Interviewer: The target is the chloroplast transcription termination factor MTERF1 from Arabidopsis thaliana: AGETSDTGILFREKLIYLQDLNVDPHKALRVNPSLRSAPISSVVSVETLLSSTGLSRPAVGRILDMFPDLLTSDPESEILPVLRFLSNEISISEQDIPKSISRCPRLLISSVDYQLRPALTFLKTLGFVGRDTITSRNTVLLVSNVERTLIPKIEYLEEGLGFTREEVAKMVVRSPALLTYSVDNNLVPKVEFFIEEMRGDVKELKRFPQYFSFSLERKIKPRHRLLKEHGILMPLSEMLKVSDGQFNHWLLELRLRSAERR

The starting binder is an antibody Fv, numbered sequentially along each chain: VH: QVQLVESGGGVVRPGRSLRLSCAASGFTFDNYGINWVRQAPGKGLEWVAIISWDGSNKYYRDSVKGRFTISRDDSKNTLYLQMNSLRTEDTAVYYCARHPYIWSGYRTFGMDVWGLGTTVTVSS VL: DIVMTQSPLSLSVTPGEPASISCRSSQSLLYSNGYNWLDWYLQKPGHSPQLLIYWGSYKASGVPDRFSGSGSGTEYTLKISRVEAEDVGVYYCMQALQTPFTFGQGTKLEIK

Computed backbone of the complex, before any changes:
């Protein structure tokens, strides 16, 4: 015989267990009301599965606090399929599984059939195959919805910048982080600044897509302002690849050379 | 009902072979790692071997390495232990026991379901 | 091989009284992920073993509240708060940190 619900005195034991894991019990109950009636043994079985991957107890607690719906998940039917997908279809090594999960805990709440595999299939069409395949370091791409998230980013790069699908595919395979940037909050403002203020050639963005990884306010704008003040033209890669110290050193050298010619 | 049932035990002379089977029912067999554990008459428990959920990792106690082979047939929900070159020291009751969610074949936490055991007697 | 040493090897207890069984390992069972890889099993007379405790202190499904596990590293304790007649049998600790997995010698619990 088994328990059908876990009420009364056993409810307090569940709250203590959650606190011991550093899961906020009030937040967890608010997000997942089913937790109130779930047997404590079912909740512990989720910790058991996650820890079996090699995740530390603090990491398990952090994941469960972030996604309390996992506390009432069936490990065999809802969580294990994700782990098998990462191992068998992505071919992530046993020792890298916990790193991949820690890097992207959202994987654990994602449907293999409706989210992860379709995302993988789409990414393969862009060239994420062979040596360029998805690894434990970029599994975050798999939790992005193909239609609502990945395709709009690809379409912006094609239509907004005038690149072919083949060119965009090469760009994102070389710089996968491009698929993690918001169109509205990252790509658009940086493209607008590059074209309108810097008077740049969009072909340079194709050659140096890392442009989108730099802070617009903390790095791009300040360095552009300094170069403009001194009448200096510099390729994006030379402008942005170097530390603030090296950039200021180069700028000082160029100013001194100009003064010496006079 | 979650169940493991061993079979294939018997009385044999030293140097002979036996094959033990462990039939699983009531759970998704290929999600679990499975052990063989033995107990000599009047003695304590002794771990023998483990096979991972996908069969890719197999580990044995030193005294049976090279003589015993653990295997699984997921289409039949059955675990096997092929025991060759049997010695009198191998006389024991043999249990199969499953782990929940074995990810690494060399680390385990809790054998939650055990069979009833099958007896192997090796004598001249 | 990690050697597991239990004490006492035999225990005779009056019903309703507490019992305590110790298990020591030759090296730490604390894994880098923060879990202690130690199990406790009970083998009742004429039966196969059953899991009581895993990871040193986690009770298996269906195990009565009178059983508890504690300890860390190299030293572990199984406690029974009030021994009942059905608790008779042999108790084993087992390390599950690395192969070959190893059991303690067993502790036989009897009712006075």

Where does it sit?

Designer: On a mostly helical site. Light Tyr35, Tyr54, Trp55 and Tyr58 gather around target Glu47, Thr48, Ser51 and Arg57. Heavy Asp30, Asn31 and Tyr32 meet target Glu76 and Arg84, while heavy CDR3 spans target Thr48 to Glu94. All structures and binding effects here are computed, with no experimental test.

Interviewer: What do heavy Asp30Tyr, heavy Phe109Val and light Tyr35Val do?

Designer: Predicted binding is reduced, so the start remains our reference, the best design so far. Originally, the heavy Asp30 backbone hydrogen-bonds to target Arg84, heavy Phe109 covers target Thr48 and Ser52, and light Tyr35 hydrogen-bonds to target Glu47. Valines may be too short to replace those rings, but the variant's placement is uncertain.

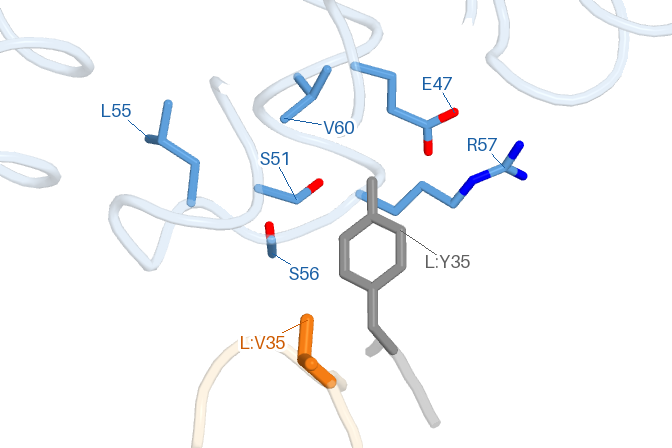
Light Tyr35Val near target Glu47, Ser51 and Arg57, with the old side chain gray, the new orange and target residues blue. Only one of the repeated predictions is pictured each time, with dashes for its possible hydrogen bonds; the text goes by what most predictions agree on, which may be fewer bonds.

Interviewer: And light Tyr54Thr with light Trp55His?

Designer: That is expected to be a weaker binder. The tyrosine hydrogen-bonds to target Thr48, and the tryptophan lies against target Thr48 and Ser51. Smaller replacements plausibly lose reach and coverage, though their contacts cannot be assigned reliably.

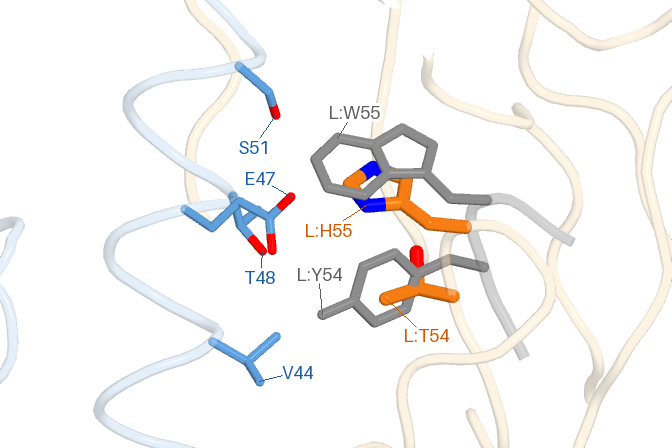
Light Tyr54Thr and Trp55His with target Val44, Glu47, Thr48 and Ser51.

Interviewer: What about heavy Arg107Lys and light Lys59Arg?

Designer: Predicted binding is essentially unchanged. The new lysine touches target Glu94, while heavy Trp103 leaves that residue and gains target Leu80 and Arg84. Contacts seem merely redistributed.

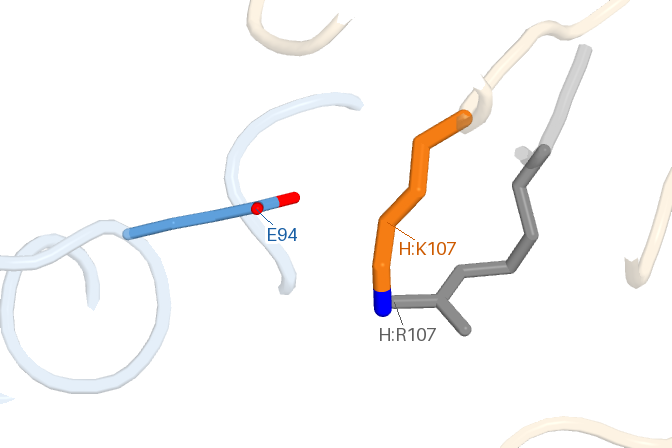
Heavy Arg107Lys with target Glu94.

Interviewer: Suppose heavy Asn31His accompanies light Trp37Tyr and Lys59Arg?

Designer: The variant ranks far lower. Of these positions, only heavy Asn31 steadily contacts the target, hydrogen-bonding to its Glu76 and Arg84 and touching its Leu80. An amide both donates and accepts hydrogen bonds, in a geometry histidine may not match, but no dependable structure confirms this.

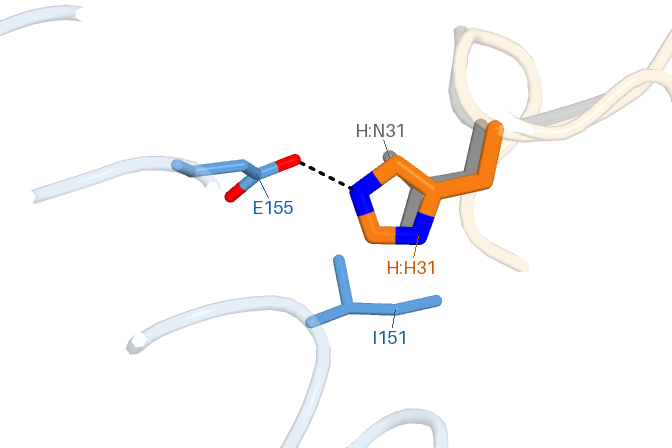
Heavy Asn31His with target Ile151 and Glu155, the old binder superimposed on the new pose.

Interviewer: And heavy Ser56Tyr with light Trp37Tyr and Lys59Arg?

Designer: It ranks level with the reference. None of the three holds a target contact before or after. The light pair appears tolerated, which casts suspicion on heavy Asn31His in the previous variant.

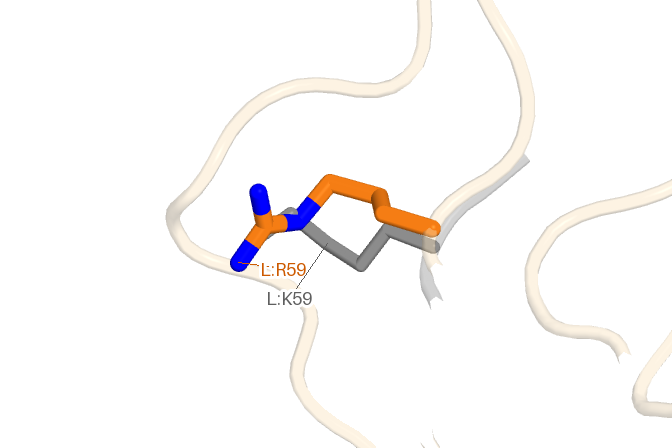
Light Lys59Arg, with no target residue close enough to draw.

Interviewer: How about heavy Ile50Tyr with light Trp37Tyr and Lys59Arg?

Designer: Predicted binding is improved, and all three changes enter the reference. None makes a steady target contact, so contacts don't explain the gain. Heavy Tyr50, in CDR2, might act indirectly in this combination.

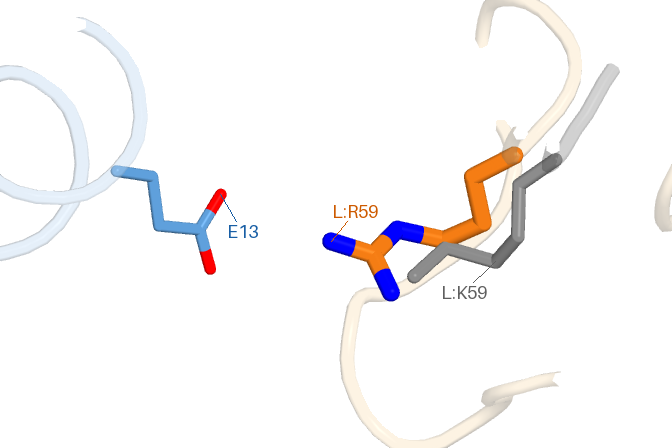
Light Lys59Arg with target Glu13.

Interviewer: What follows from heavy Tyr50Ile, Tyr106Arg and Arg107Tyr?

Designer: The modelled interface deteriorates sharply. None of the old residues consistently touches the target, and the variant cannot be placed with confidence. Swapping two CDR3 neighbours might disturb the loop's shape, but that is conjecture.

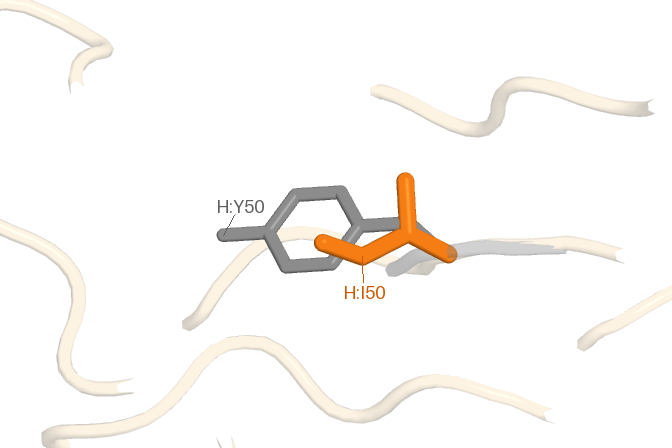
Heavy Tyr50Ile, the old binder superimposed on the new pose, with no target residue nearby.

Interviewer: And heavy Tyr50Ile, Ser56Arg and Arg98Lys?

Designer: Expected affinity stays about the same. Unlike the serine, heavy Arg56 reaches target Ser87 and Asn88 with hydrogen bonds, while the other two positions stay out of contact. Such bonds may barely repay the cost of displacing water.

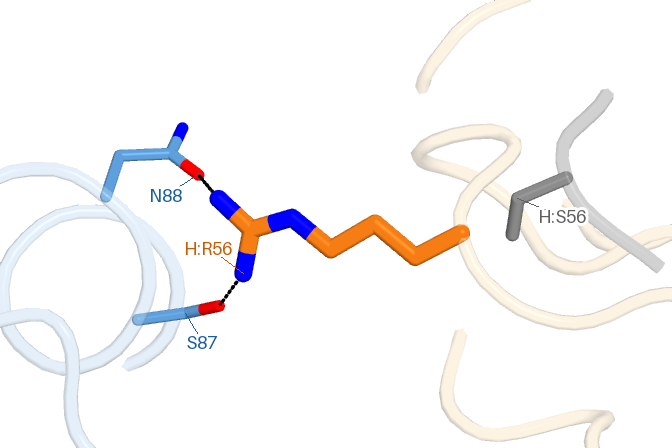
Heavy Ser56Arg with target Ser87 and Asn88.

Interviewer: What of heavy Phe109Asn with light Tyr35Glu and Tyr58Glu?

Designer: Together they are expected to reduce affinity greatly. Both tyrosines lie against and hydrogen-bond to target Glu47, and both contact target Arg57. The phenylalanine covers target Thr48 and Ser52. The new arrangement is uncertain, but losing three rings and bringing carboxylates near target Glu47 are both plausible costs.

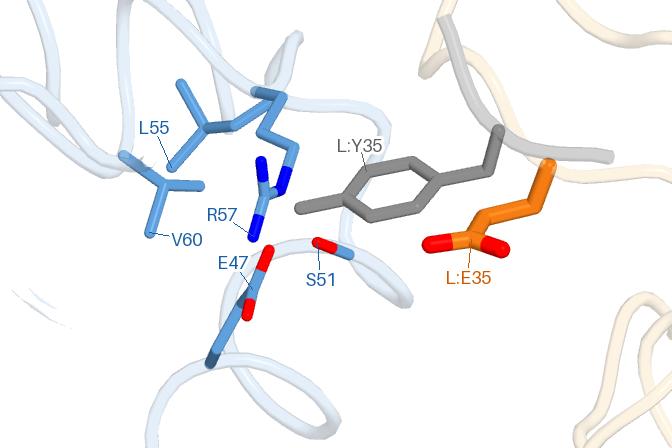
Light Tyr35Glu with target Glu47, Ser51 and Arg57.

Interviewer: How does heavy Tyr50Ile fare with light Gly56Ala and Ala60Phe?

Designer: The ranking hardly moves. These positions stay off the target, although heavy Trp53 gains contact with target Asn88. Again, heavy Tyr50 looks dispensable alongside other changes.

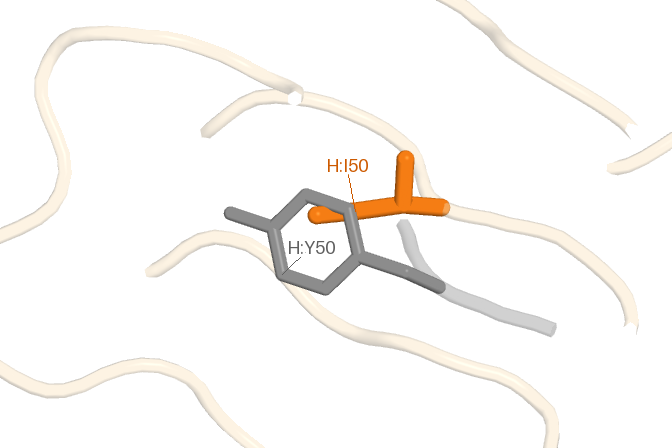
Heavy Tyr50Ile, with no target residue in range.

Interviewer: Take heavy Tyr50Ile, Gly110Ala, Met111Phe and Val113Ile, plus light Ser32Glu.

Designer: This is expected to be a stronger binder and becomes the reference. None of the five, old or new, steadily contacts the target. The three changes near the base of heavy CDR3 may brace the loop, since alanine restricts the backbone more than glycine and larger side chains can fill space. No single change can take the credit.

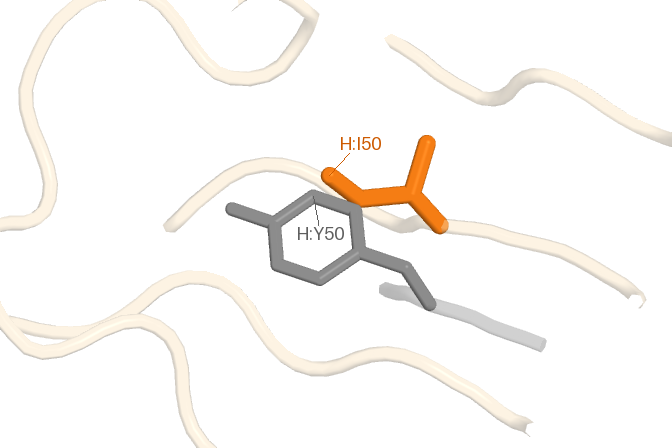
Heavy Tyr50Ile, with no target residue near enough to show.

Interviewer: What does heavy Trp103Phe do alone?

Designer: It leaves predicted binding about unchanged. The tryptophan touches target Thr53, Leu83, Ser87, Glu94 and Ile97, and the smaller ring keeps only target Leu83 and Glu94. Heavy Tyr106 picks up target Ser52 and Thr53, perhaps compensating.

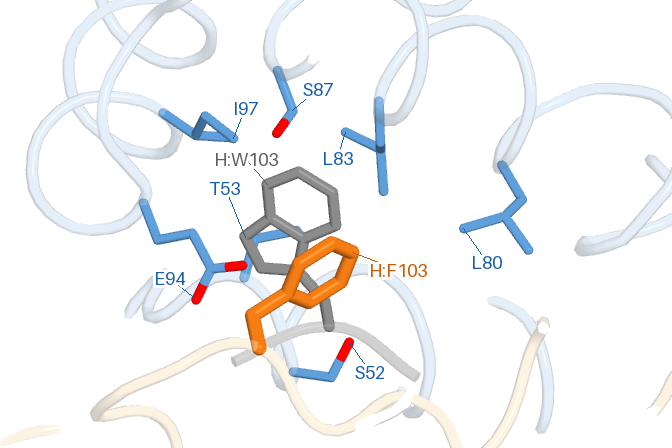
Heavy Trp103Phe with target Thr53, Leu83, Ser87, Glu94 and Ile97.

Interviewer: And heavy Asp54Asn, Tyr101Trp and Tyr106Lys?

Designer: The modelled interface improves slightly, and all three carry forward. Heavy Tyr101 rests on target Leu49, whereas tryptophan also reaches target Leu80 and makes a backbone hydrogen bond to target Ser52. Heavy Asn54 grazes target Ser87 and Asn88, and heavy position 106 loses a faint contact with target Glu94. Bridging two leucines with a larger ring is a reasonable explanation, but that change isn't isolated.

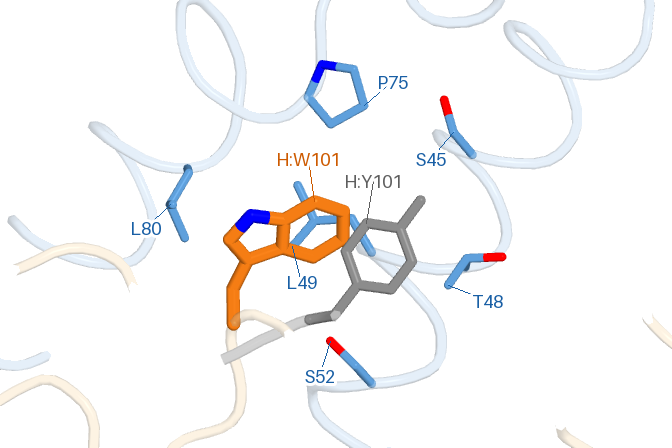
Heavy Tyr101Trp with target Leu49, Ser52, Pro75 and Leu80.

Interviewer: What happens with heavy Ser104Thr?

Designer: It ranks alongside the reference. Serine hydrogen-bonds to target Glu94, whereas threonine simply rests against it, so those bonds seem nonessential.

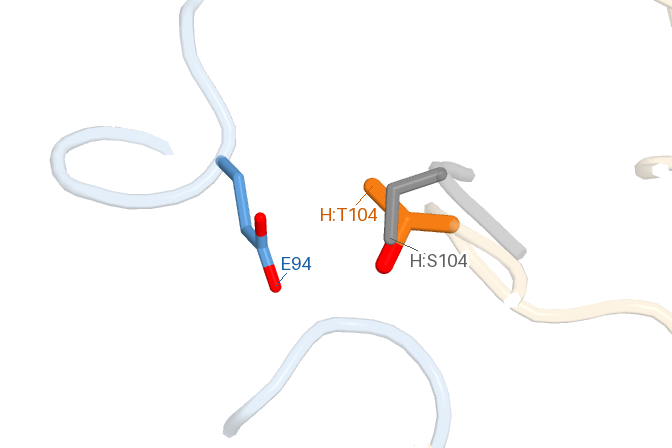
Heavy Ser104Thr with target Glu94.

Interviewer: And heavy Trp103Phe on the current reference?

Designer: Expected affinity is much the same. The ring keeps target Thr53 and Glu94 and trades target Ser87 and Ile97 for Leu83. Heavy Trp101 also gains a hydrogen bond to target Glu76. Either aromatic seems acceptable.

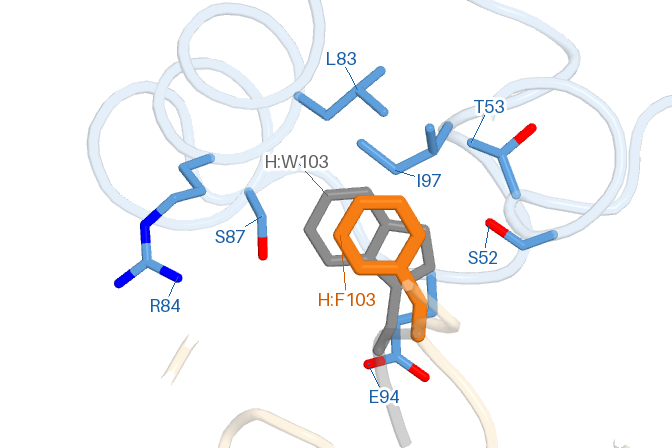
Heavy Trp103Phe among target Thr53, Leu83, Ser87, Glu94 and Ile97.

Interviewer: What about light Ala60Phe by itself?

Designer: Predicted binding holds steady. Neither side chain at this CDR2 position engages the target, so the extra bulk apparently has nothing to grip.

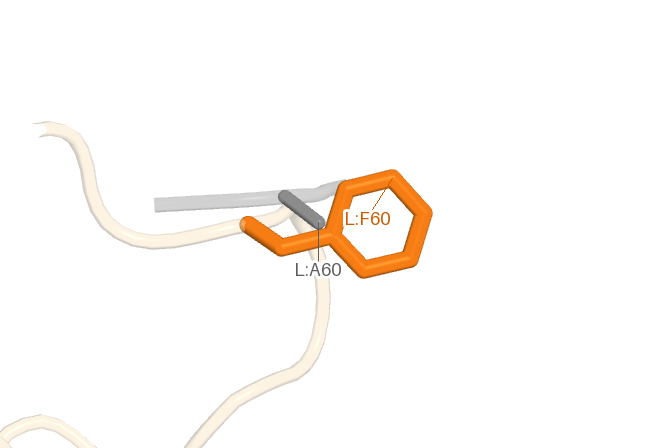
Light Ala60Phe, with no target residue nearby.

Interviewer: And light Ser61Lys?

Designer: No real shift in rank. Neither residue makes a lasting target contact. Elsewhere, heavy Trp103 gains hydrogen bonds to the target backbone while heavy Asp30 loses its salt bridge to target Arg84, possibly an even trade.

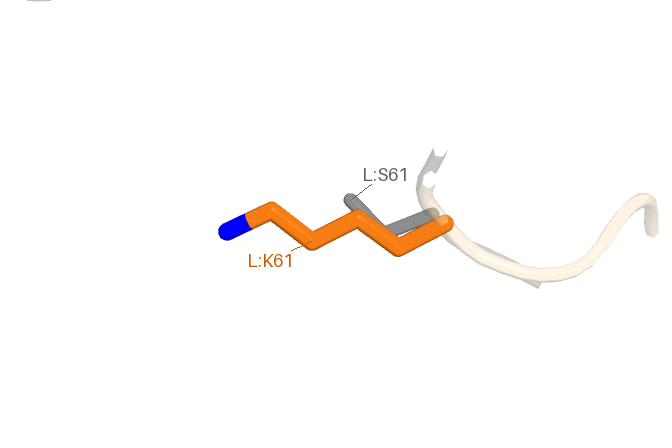
Light Ser61Lys, with no target residue in range.

Interviewer: How do heavy Asn57Ser and Trp103Phe do together?

Designer: They are expected to enhance affinity slightly, and both join the reference. Heavy position 57 only brushes target Glu94 either way, and the phenylalanine swaps the tryptophan's broad packing for glancing contacts with target Ser52 and Glu94. Those contacts don't explain the gain. Since heavy Trp103Phe alone is neutral, the serine or the pairing probably matters.

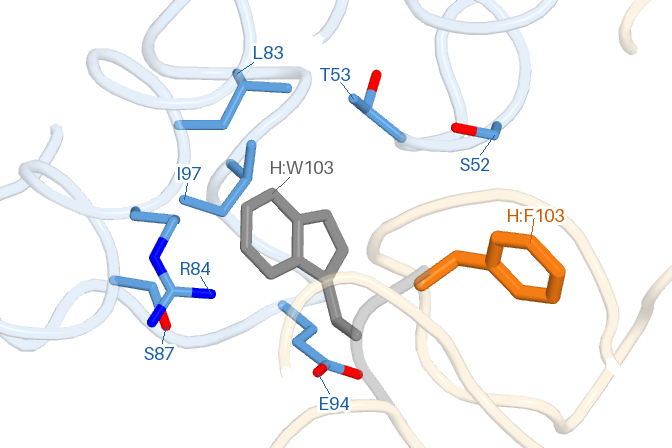
Heavy Trp103Phe with target Ser52, Thr53, Ser87, Glu94 and Ile97.

Interviewer: And heavy Ser56Gly with heavy Ile102Thr?

Designer: Predicted binding is about unchanged, so the reference stands. Glycine drops a marginal contact with target Glu94, and threonine skims target Ser52 just as isoleucine does. Neither position appears to bear much load.

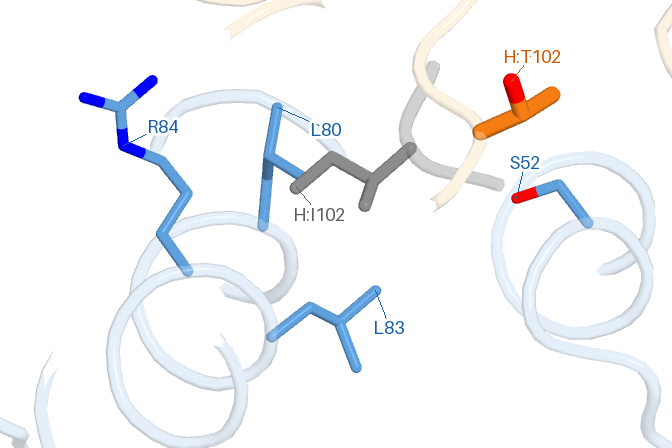
Heavy Ile102Thr with target Ser52, Leu80, Leu83 and Arg84.

Interviewer: Which design comes out best overall?

Designer: The reference that gains heavy Asn57Ser and Trp103Phe: VH: QVQLVESGGGVVRPGRSLRLSCAASGFTFDNYGINWVRQAPGKGLEWVAIISWNGSSKYYRDSVKGRFTISRDDSKNTLYLQMNSLRTEDTAVYYCARHPWIFSGKRTFAFDIWGLGTTVTVSS VL: DIVMTQSPLSLSVTPGEPASISCRSSQSLLYENGYNYLDWYLQKPGHSPQLLIYWGSYRASGVPDRFSGSGSGTEYTLKISRVEAEDVGVYYCMQALQTPFTFGQGTKLEIK

It also carries heavy Asp54Asn, Tyr101Trp, Tyr106Lys, Gly110Ala, Met111Phe and Val113Ile, and light Ser32Glu, Trp37Tyr and Lys59Arg. Heavy position 50 is back to isoleucine. It ranks far higher than the start, with moderate confidence in the predicted interface.

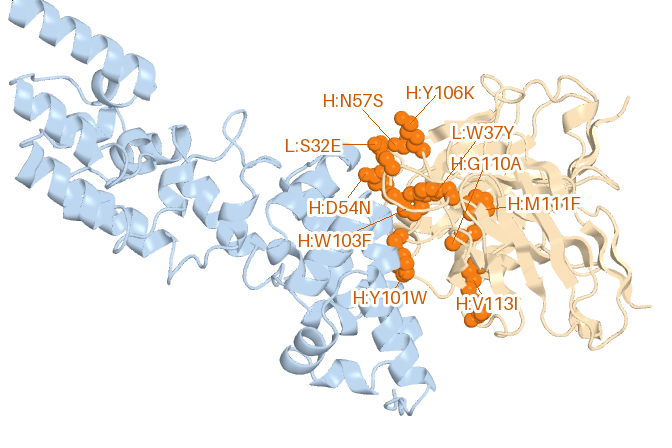
The final complex, target pale blue and binder pale orange, with side chains that differ from the start as orange spheres.

Interviewer: So what does this target want from a binder?

Designer: The predictions favor aromatic cover around target Glu47, Thr48, Ser51 and Ser52. That means hydrogen-bonding tyrosines at light 35, 54 and 58, with light Trp55 and heavy Phe109 for packing. They also favor a small amide at heavy 31 between target Glu76 and Arg84, flanked by heavy Asp30 and Tyr32, and a large ring at heavy 101 across target Leu49 and Leu80. Heavy 103 accepts tryptophan or phenylalanine.

They disfavor shrinking the aromatic cover, placing acids beside target Glu47, replacing heavy Asn31 with histidine and swapping heavy residues 106 and 107, though each warning comes from grouped changes. Extra polar contacts near target Ser87 and Asn88 bring little. The clearest predicted gains come from residues without steady target contacts, which suggests keeping the main contacts and refining the structure behind them.